A binder for the DUF7352 domain-containing protein of Tenacibaculum caenipelagi faced a mixed surface, where nonpolar side chains on strands and loops lay beside charges of both signs. The problem was to cover the former while accommodating the latter. All structures and effects described here were computed rather than measured.

The target sequence was: MKRIYKYKLHIKDFQFLELPKGYEILKVDSQFYEIFIWALVDPEAKTEQIELEVFGTGNPIDNFNRKYLGTAFIEQSVCHVFQRIN

The starting minibinder, of 94 residues, was: MDVEELIEILIELLKRIADIIKNGSNDWKLRILYLALKYNVKQLAKADEDEREYYKREIKETLEEILEFFKERNNPKYADIIAFTEDTIKAIEQ

Modelled complex:
């Protein structure tokens, strides 16, 4: 049985996140000055690590292969969240 | 430590971070961390006993991110704010 869980991100350029295998990322948004990802997951599935990056608008981005996940707004700050693909 | 004493320490820390932001470190990460800390300190100040541990935990987590922000810059001018932030984290743990 699948559920939608919310995962809090840290305010940093790069981080690992543990998600149940077979996850589907649904949305990136902010709540109460924090950035979250909502994902459709099977809570009983074995977890795997994913690699997330957060960029501010105008930050330089190198050539790593990335999937755009979404953008969160915290007042005047615009935070773009990507997953590294390898 | 008494919650009111902790809040006074946190307000002083907020003032010091605000001064750093104003005087040149206008990094979007530090601004977000400052806002998150300020919000959770306000929530702690009006929290009942049932909510205090939740907001203390949120504050500690934010302080750890602030500490990492300053430490990764390897700049001696941040030594005082780093020490103050570390002491504040210890105060929450008591």

The binder's second helix laid Trp28, Ile32, Leu33, Leu35 and Tyr39 against the target, while glutamates on its third helix faced target Lys8, His10 and Lys12. Each mutant was made from and compared with the parent sequence, meaning the best design up to that point.

For the K29S/I32T/L33M/E61R mutant, predicted affinity declined. Binder position 29 lost its salt bridge to target Asp13, and Arg61 brought a positive charge beside target Lys8, formerly that position's partner. New contacts, including those of Arg61 with target Glu34 and Thr32 with target Ser77, apparently did not compensate.

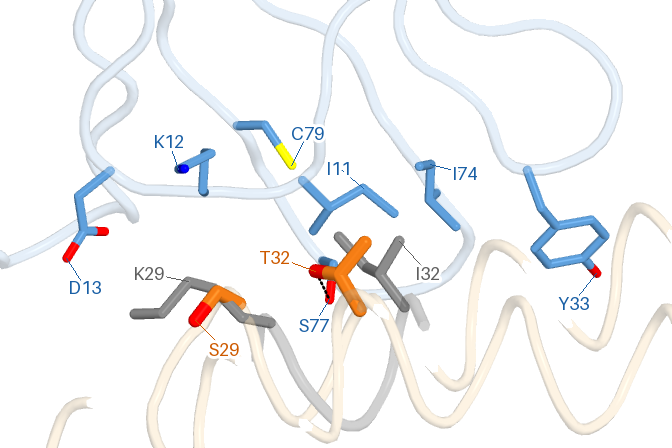
I32T and K29S are shown near target Ile11, Asp13 and Ser77, with old side chains gray, new ones orange and target residues blue. Only one of the repeated predictions is pictured each time, with dashes for its possible hydrogen bonds; the discussion ignores those that don't recur across predictions.

With K29W/L35V/Y39F/E58P on the binder, computed affinity fell sharply relative to the parent sequence. Trp29 spread over target Ile11, Lys12, Asp13 and Val54, but the salt bridges from binder positions 29 and 58 disappeared. Proline, lacking a backbone amide hydrogen, may also have strained the third helix.

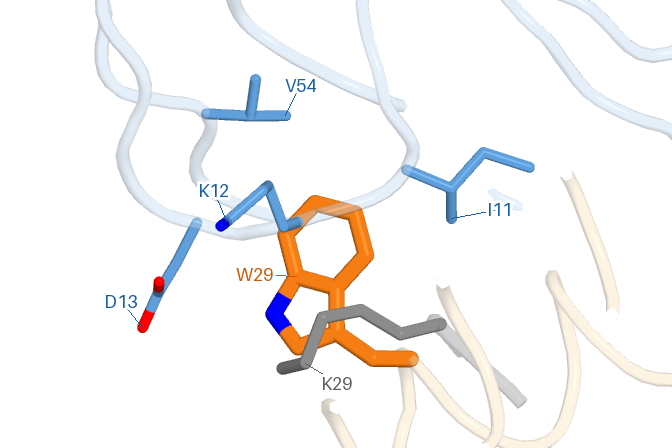
K29W is shown with target Ile11, Lys12, Asp13 and Val54.

The I32Y/Y39F/E65Q/E68Y mutant was predicted to bind far less tightly than the parent sequence, and it could not be placed reliably on the target. Binder Ile32 had fitted among target Ile11, Ile74 and Ser77, where a tyrosine ring may have been too large, although the other changes could have contributed.

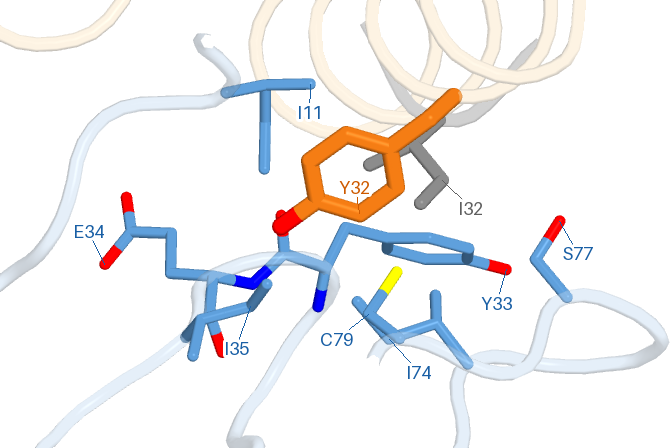
I32Y is shown with target Ile11, Ile74 and Ser77.

As modelled, K29Q/Y39F/E58N/E65N appeared to leave the binder worse at binding. Neutral amides at positions 29 and 58 gave up the salt bridges to target Asp13 and Lys8, and the short Asn65 lost the hydrogen bond to the backbone of target Ile11. Phe39 still lay against target Phe32 and Tyr33, so the polar losses seemed the likelier cause.

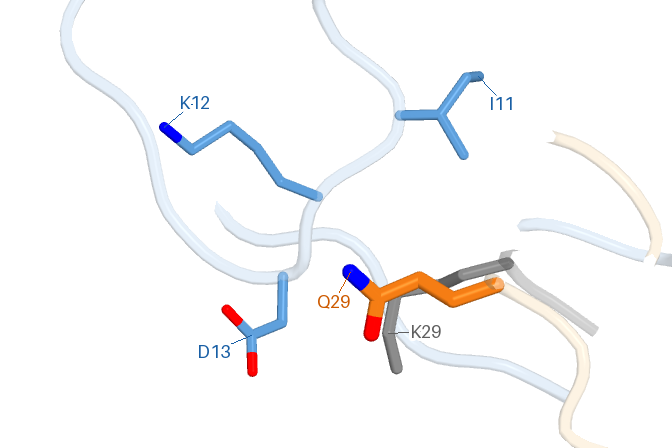
K29Q is shown with target Ile11, Lys12 and Asp13.

For W28K/R31K/A36Y/E68S, expected affinity dropped steeply, and no dependable arrangement emerged. In the parent sequence, Trp28 had covered target Val54, Gly56 and Cys79 and hydrogen-bonded to target Asn59, a role that flexible, charged lysine would probably fill poorly. The glutamate that paired with target Lys12 was also gone.

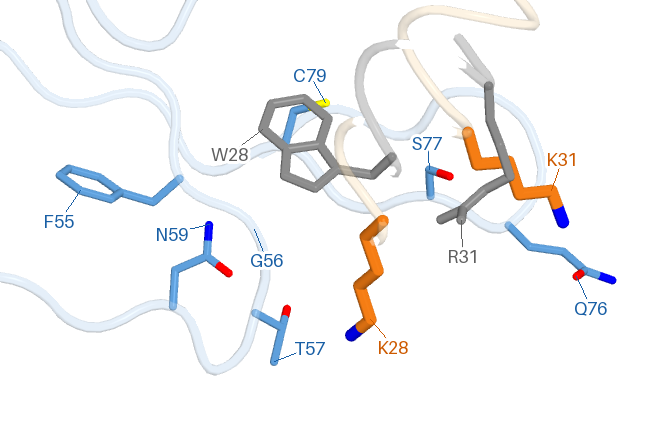
W28K and R31K are shown with target Gly56, Asn59, Ser77 and Cys79.

With I32L/L33I/L35F/E65W, predicted affinity decreased greatly, and the binder's position on the target became uncertain. The changes reshaped the nonpolar face that had met target Ile11, Tyr33 and Ile74, and put a bulky ring in place of the hydrogen-bonding binder Glu65. Hydrophobic character alone seemed insufficient, but no single change could be blamed.

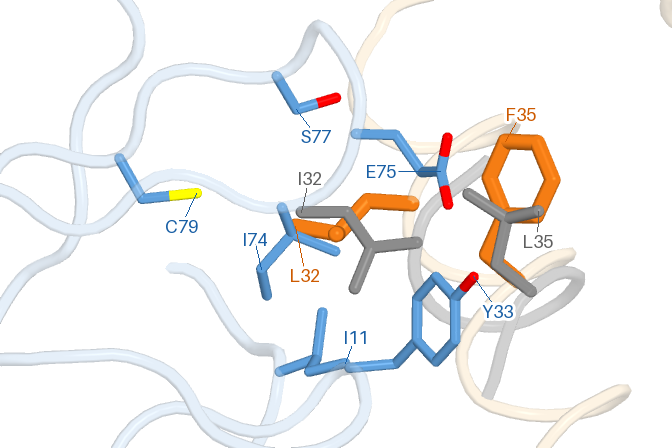
I32L and L35F are shown with target Ile11, Tyr33, Ile74 and Glu75.

The modelled complex of the Y39R/E68R mutant was less tight than that of the parent sequence. Arg39 rested on target Phe32 and Tyr33, as tyrosine had. At binder position 68, however, a salt bridge to target Lys12 became a meeting of two positive charges, a plausible source of the decline.

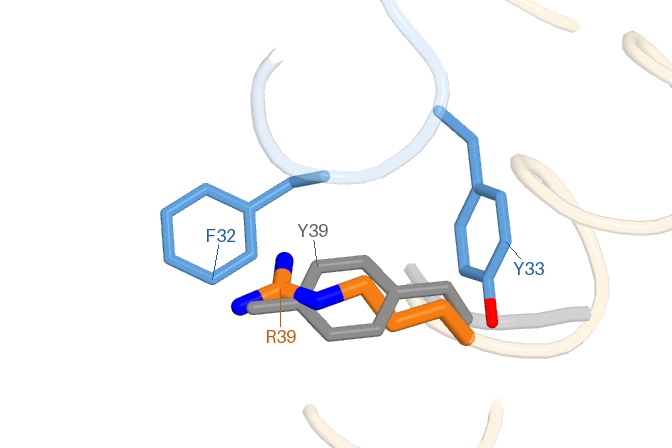
Y39R is shown with target Phe32 and Tyr33.

In the model, E58R appeared to leave the binder better at binding. Glu58, on the third helix, had paired with target Lys8 at the price of lying near target Glu34. Arginine turned that repulsion into a salt bridge, while binder Glu65 took up a pairing with target Lys8. The gain belonged to this single change and probably reflected the better match of charges. This mutant became the parent sequence.

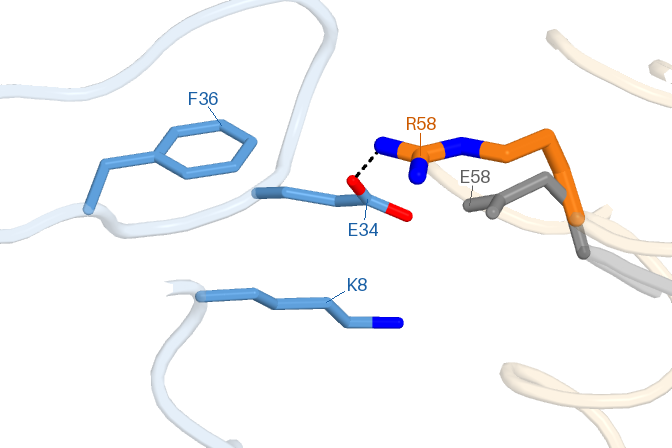
E58R is shown with target Lys8, Glu34 and Phe36.

For R31S/L33M/L35F/R58E, computed affinity declined sharply. Restoring binder Glu58 brought back the like charge beside target Glu34, presumably undoing the preceding gain. Met33 and Phe35 kept their predecessors' partners, and position 31 lost only a marginal contact with target Ser77, so the contacts did not account for the full size of the fall.

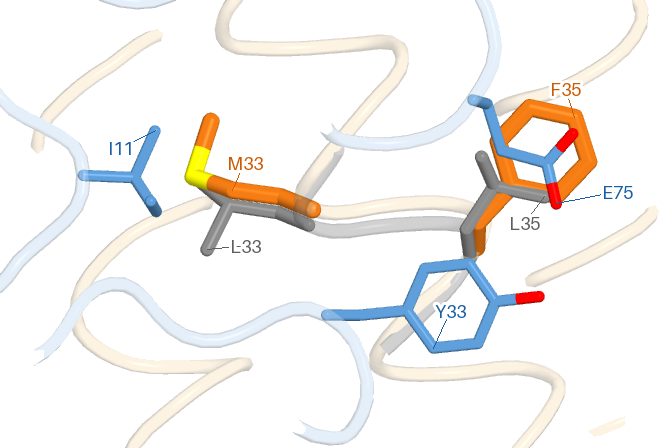
L35F and L33M are shown with target Ile11, Tyr33 and Glu75.

With Y39N/E65D/E68H/E72K on the binder, predicted affinity decreased. Asn39 touched target Tyr33 but no longer Phe32, and His68 lay against target Lys12 without a salt bridge. These losses apparently outweighed the new interactions, among them a salt bridge from binder Lys72 to target Asp13.

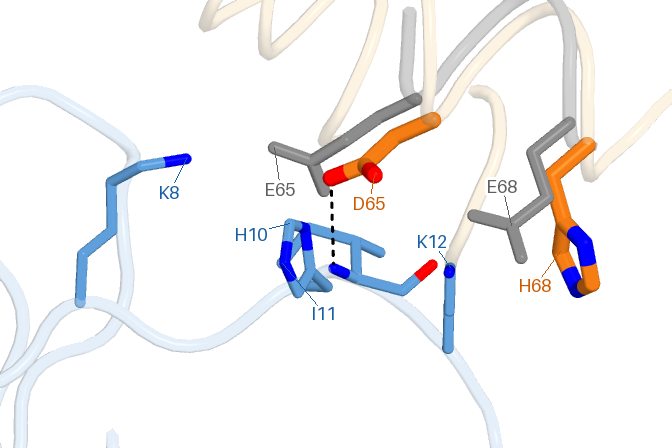
E65D and E68H are shown with target Lys8, His10, Ile11 and Lys12.

The K29E/L35V/E61P/E65I mutant was expected to bind far less tightly than the parent sequence, and it yielded no trustworthy complex. It reversed the charge that had faced target Asp13, removed both acidic partners of target Lys8 and put proline into the third helix. Any of these could have been costly.

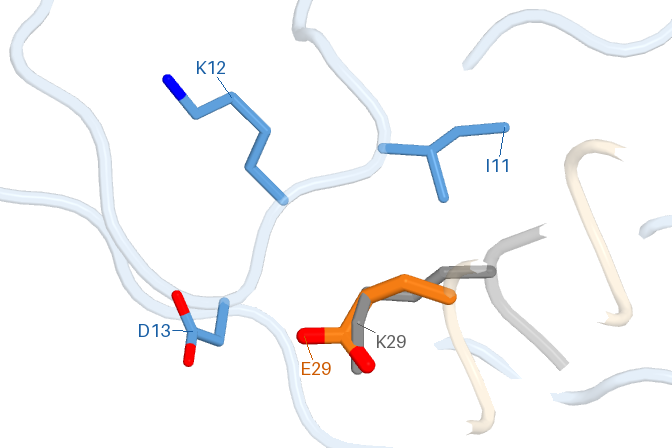
K29E is shown with target Ile11, Lys12 and Asp13.

As computed, R31M/L33V/A36I/E61D left the binder much worse at binding. Ile36 reached target Ile11, and Asp61 kept the salt bridge to target Lys8. Elsewhere, binder Trp28, Leu35 and Tyr39 lost contact with target Cys79, Tyr33 and Phe32, respectively. Extra bulk at position 36 may have changed how the second helix was seated.

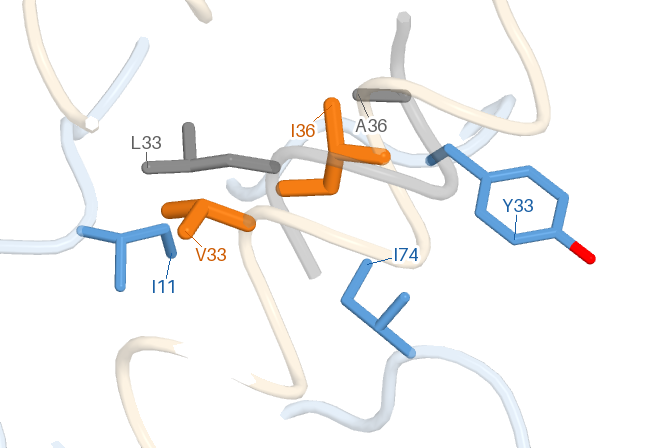
A36I and L33V are shown with target Ile11, Tyr33 and Ile74.

For E65Q, predicted affinity held about steady, and the parent sequence was retained. Glutamine gave up the salt bridge to target Lys8 but still lay against target His10 and hydrogen-bonded to the backbone of target Ile11. The charge at binder position 65 therefore seemed dispensable when length and hydrogen bonding were preserved.

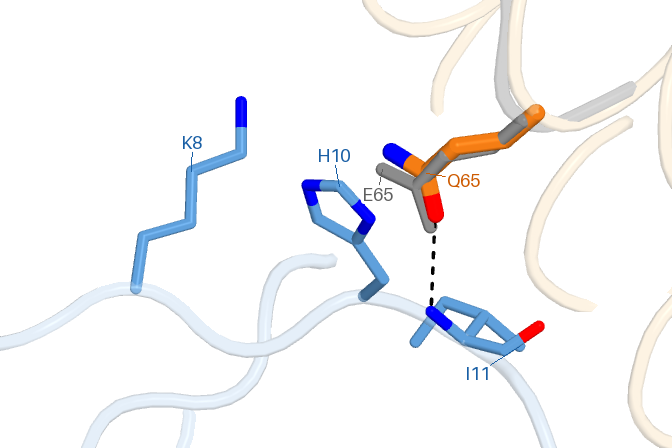
E65Q is shown with target Lys8, His10 and Ile11.

With K29G/L35V, computed affinity fell far below that of the parent sequence. Glycine removed the salt bridge to target Asp13 and nearly all of the lysine's contact with target Ile11 and Lys12, and it may have loosened the helix. Val35 still met target Tyr33 and Glu75, although its shorter, branched side chain could have added to the cost.

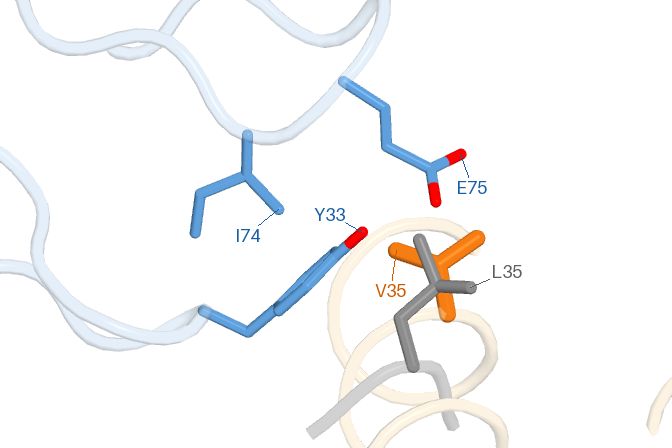
L35V is shown with target Tyr33, Ile74 and Glu75.

The I32V/N40G mutant was predicted to bind more tightly than the parent sequence. Val32 stayed against target Ile11 and Ile74 while releasing Ser77. Binder Trp28 now reached target Ile11, and binder Arg58 lay against target Glu34 and hydrogen-bonded to the backbone of target Phe32. The smaller side chain may have let its neighbours settle closer. Binder position 40 made no persistent contact before or after, but an indirect contribution could not be excluded. Both changes were carried forward.

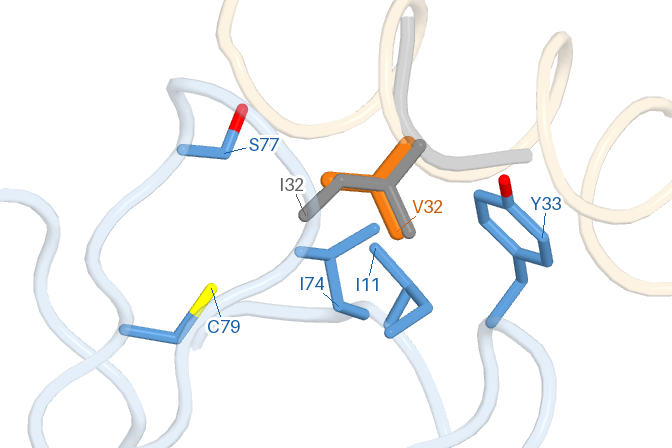
I32V is shown with target Ile11, Ile74 and Ser77.

In the model, I11T/N26S/E61D/E65Q appeared to improve binding. Binder positions 11, in the first helix, and 26, in a loop, had no lasting contact with the target in either form. Asp61 kept the salt bridge to target Lys8 and added a hydrogen bond to target His10, though it remained near target Glu34. Gln65 preserved the contacts with target His10 and Ile11. The new hydrogen bond was a plausible source of the gain, but E61D was never tested alone. All four changes were kept.

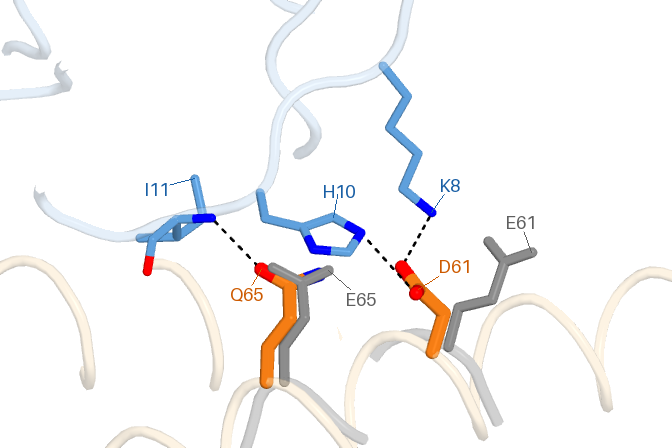
E65Q and E61D are shown with target Lys8, His10 and Ile11.

The best design thus carried I11T/N26S/I32V/N40G/E58R/E61D/E65Q. It was predicted to bind far better than the starting minibinder, and its interface was modelled with confidence.

Its sequence was: MDVEELIEILTELLKRIADIIKNGSSDWKLRVLYLALKYGVKQLAKADEDEREYYKRRIKDTLEQILEFFKERNNPKYADIIAFTEDTIKAIEQ

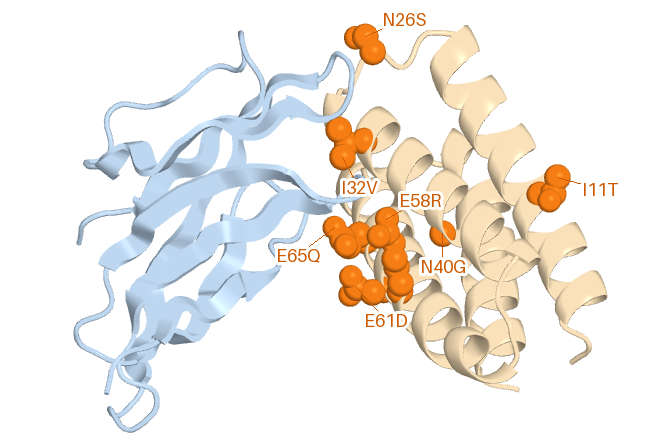
The final complex is shown with the target pale blue, the binder pale orange and the side chains that differ from the start as orange spheres.

On the binder's second helix, the predictions favored a closely fitted nonpolar face. Trp28 covered the target strands around Val54 and Cys79, modest aliphatic side chains at positions 32 and 33 met target Ile11, and Leu35, a small Ala36 and an aromatic Tyr39 gathered around target Tyr33. Most of these preferences were inferred from mutants with several changes.

Around that face, the predictions favored complementary charges: binder Lys29 for target Asp13, Arg58 for target Glu34, and acids at positions 61 and 68 for target Lys8 and Lys12. Binder position 65 accepted either glutamate or glutamine as a partner for the backbone of target Ile11. The predictions disfavored mutants that put arginine beside the target's lysines, added bulk at binder positions 32, 35 or 36, gave up Trp28 or Lys29, or introduced proline into the third helix.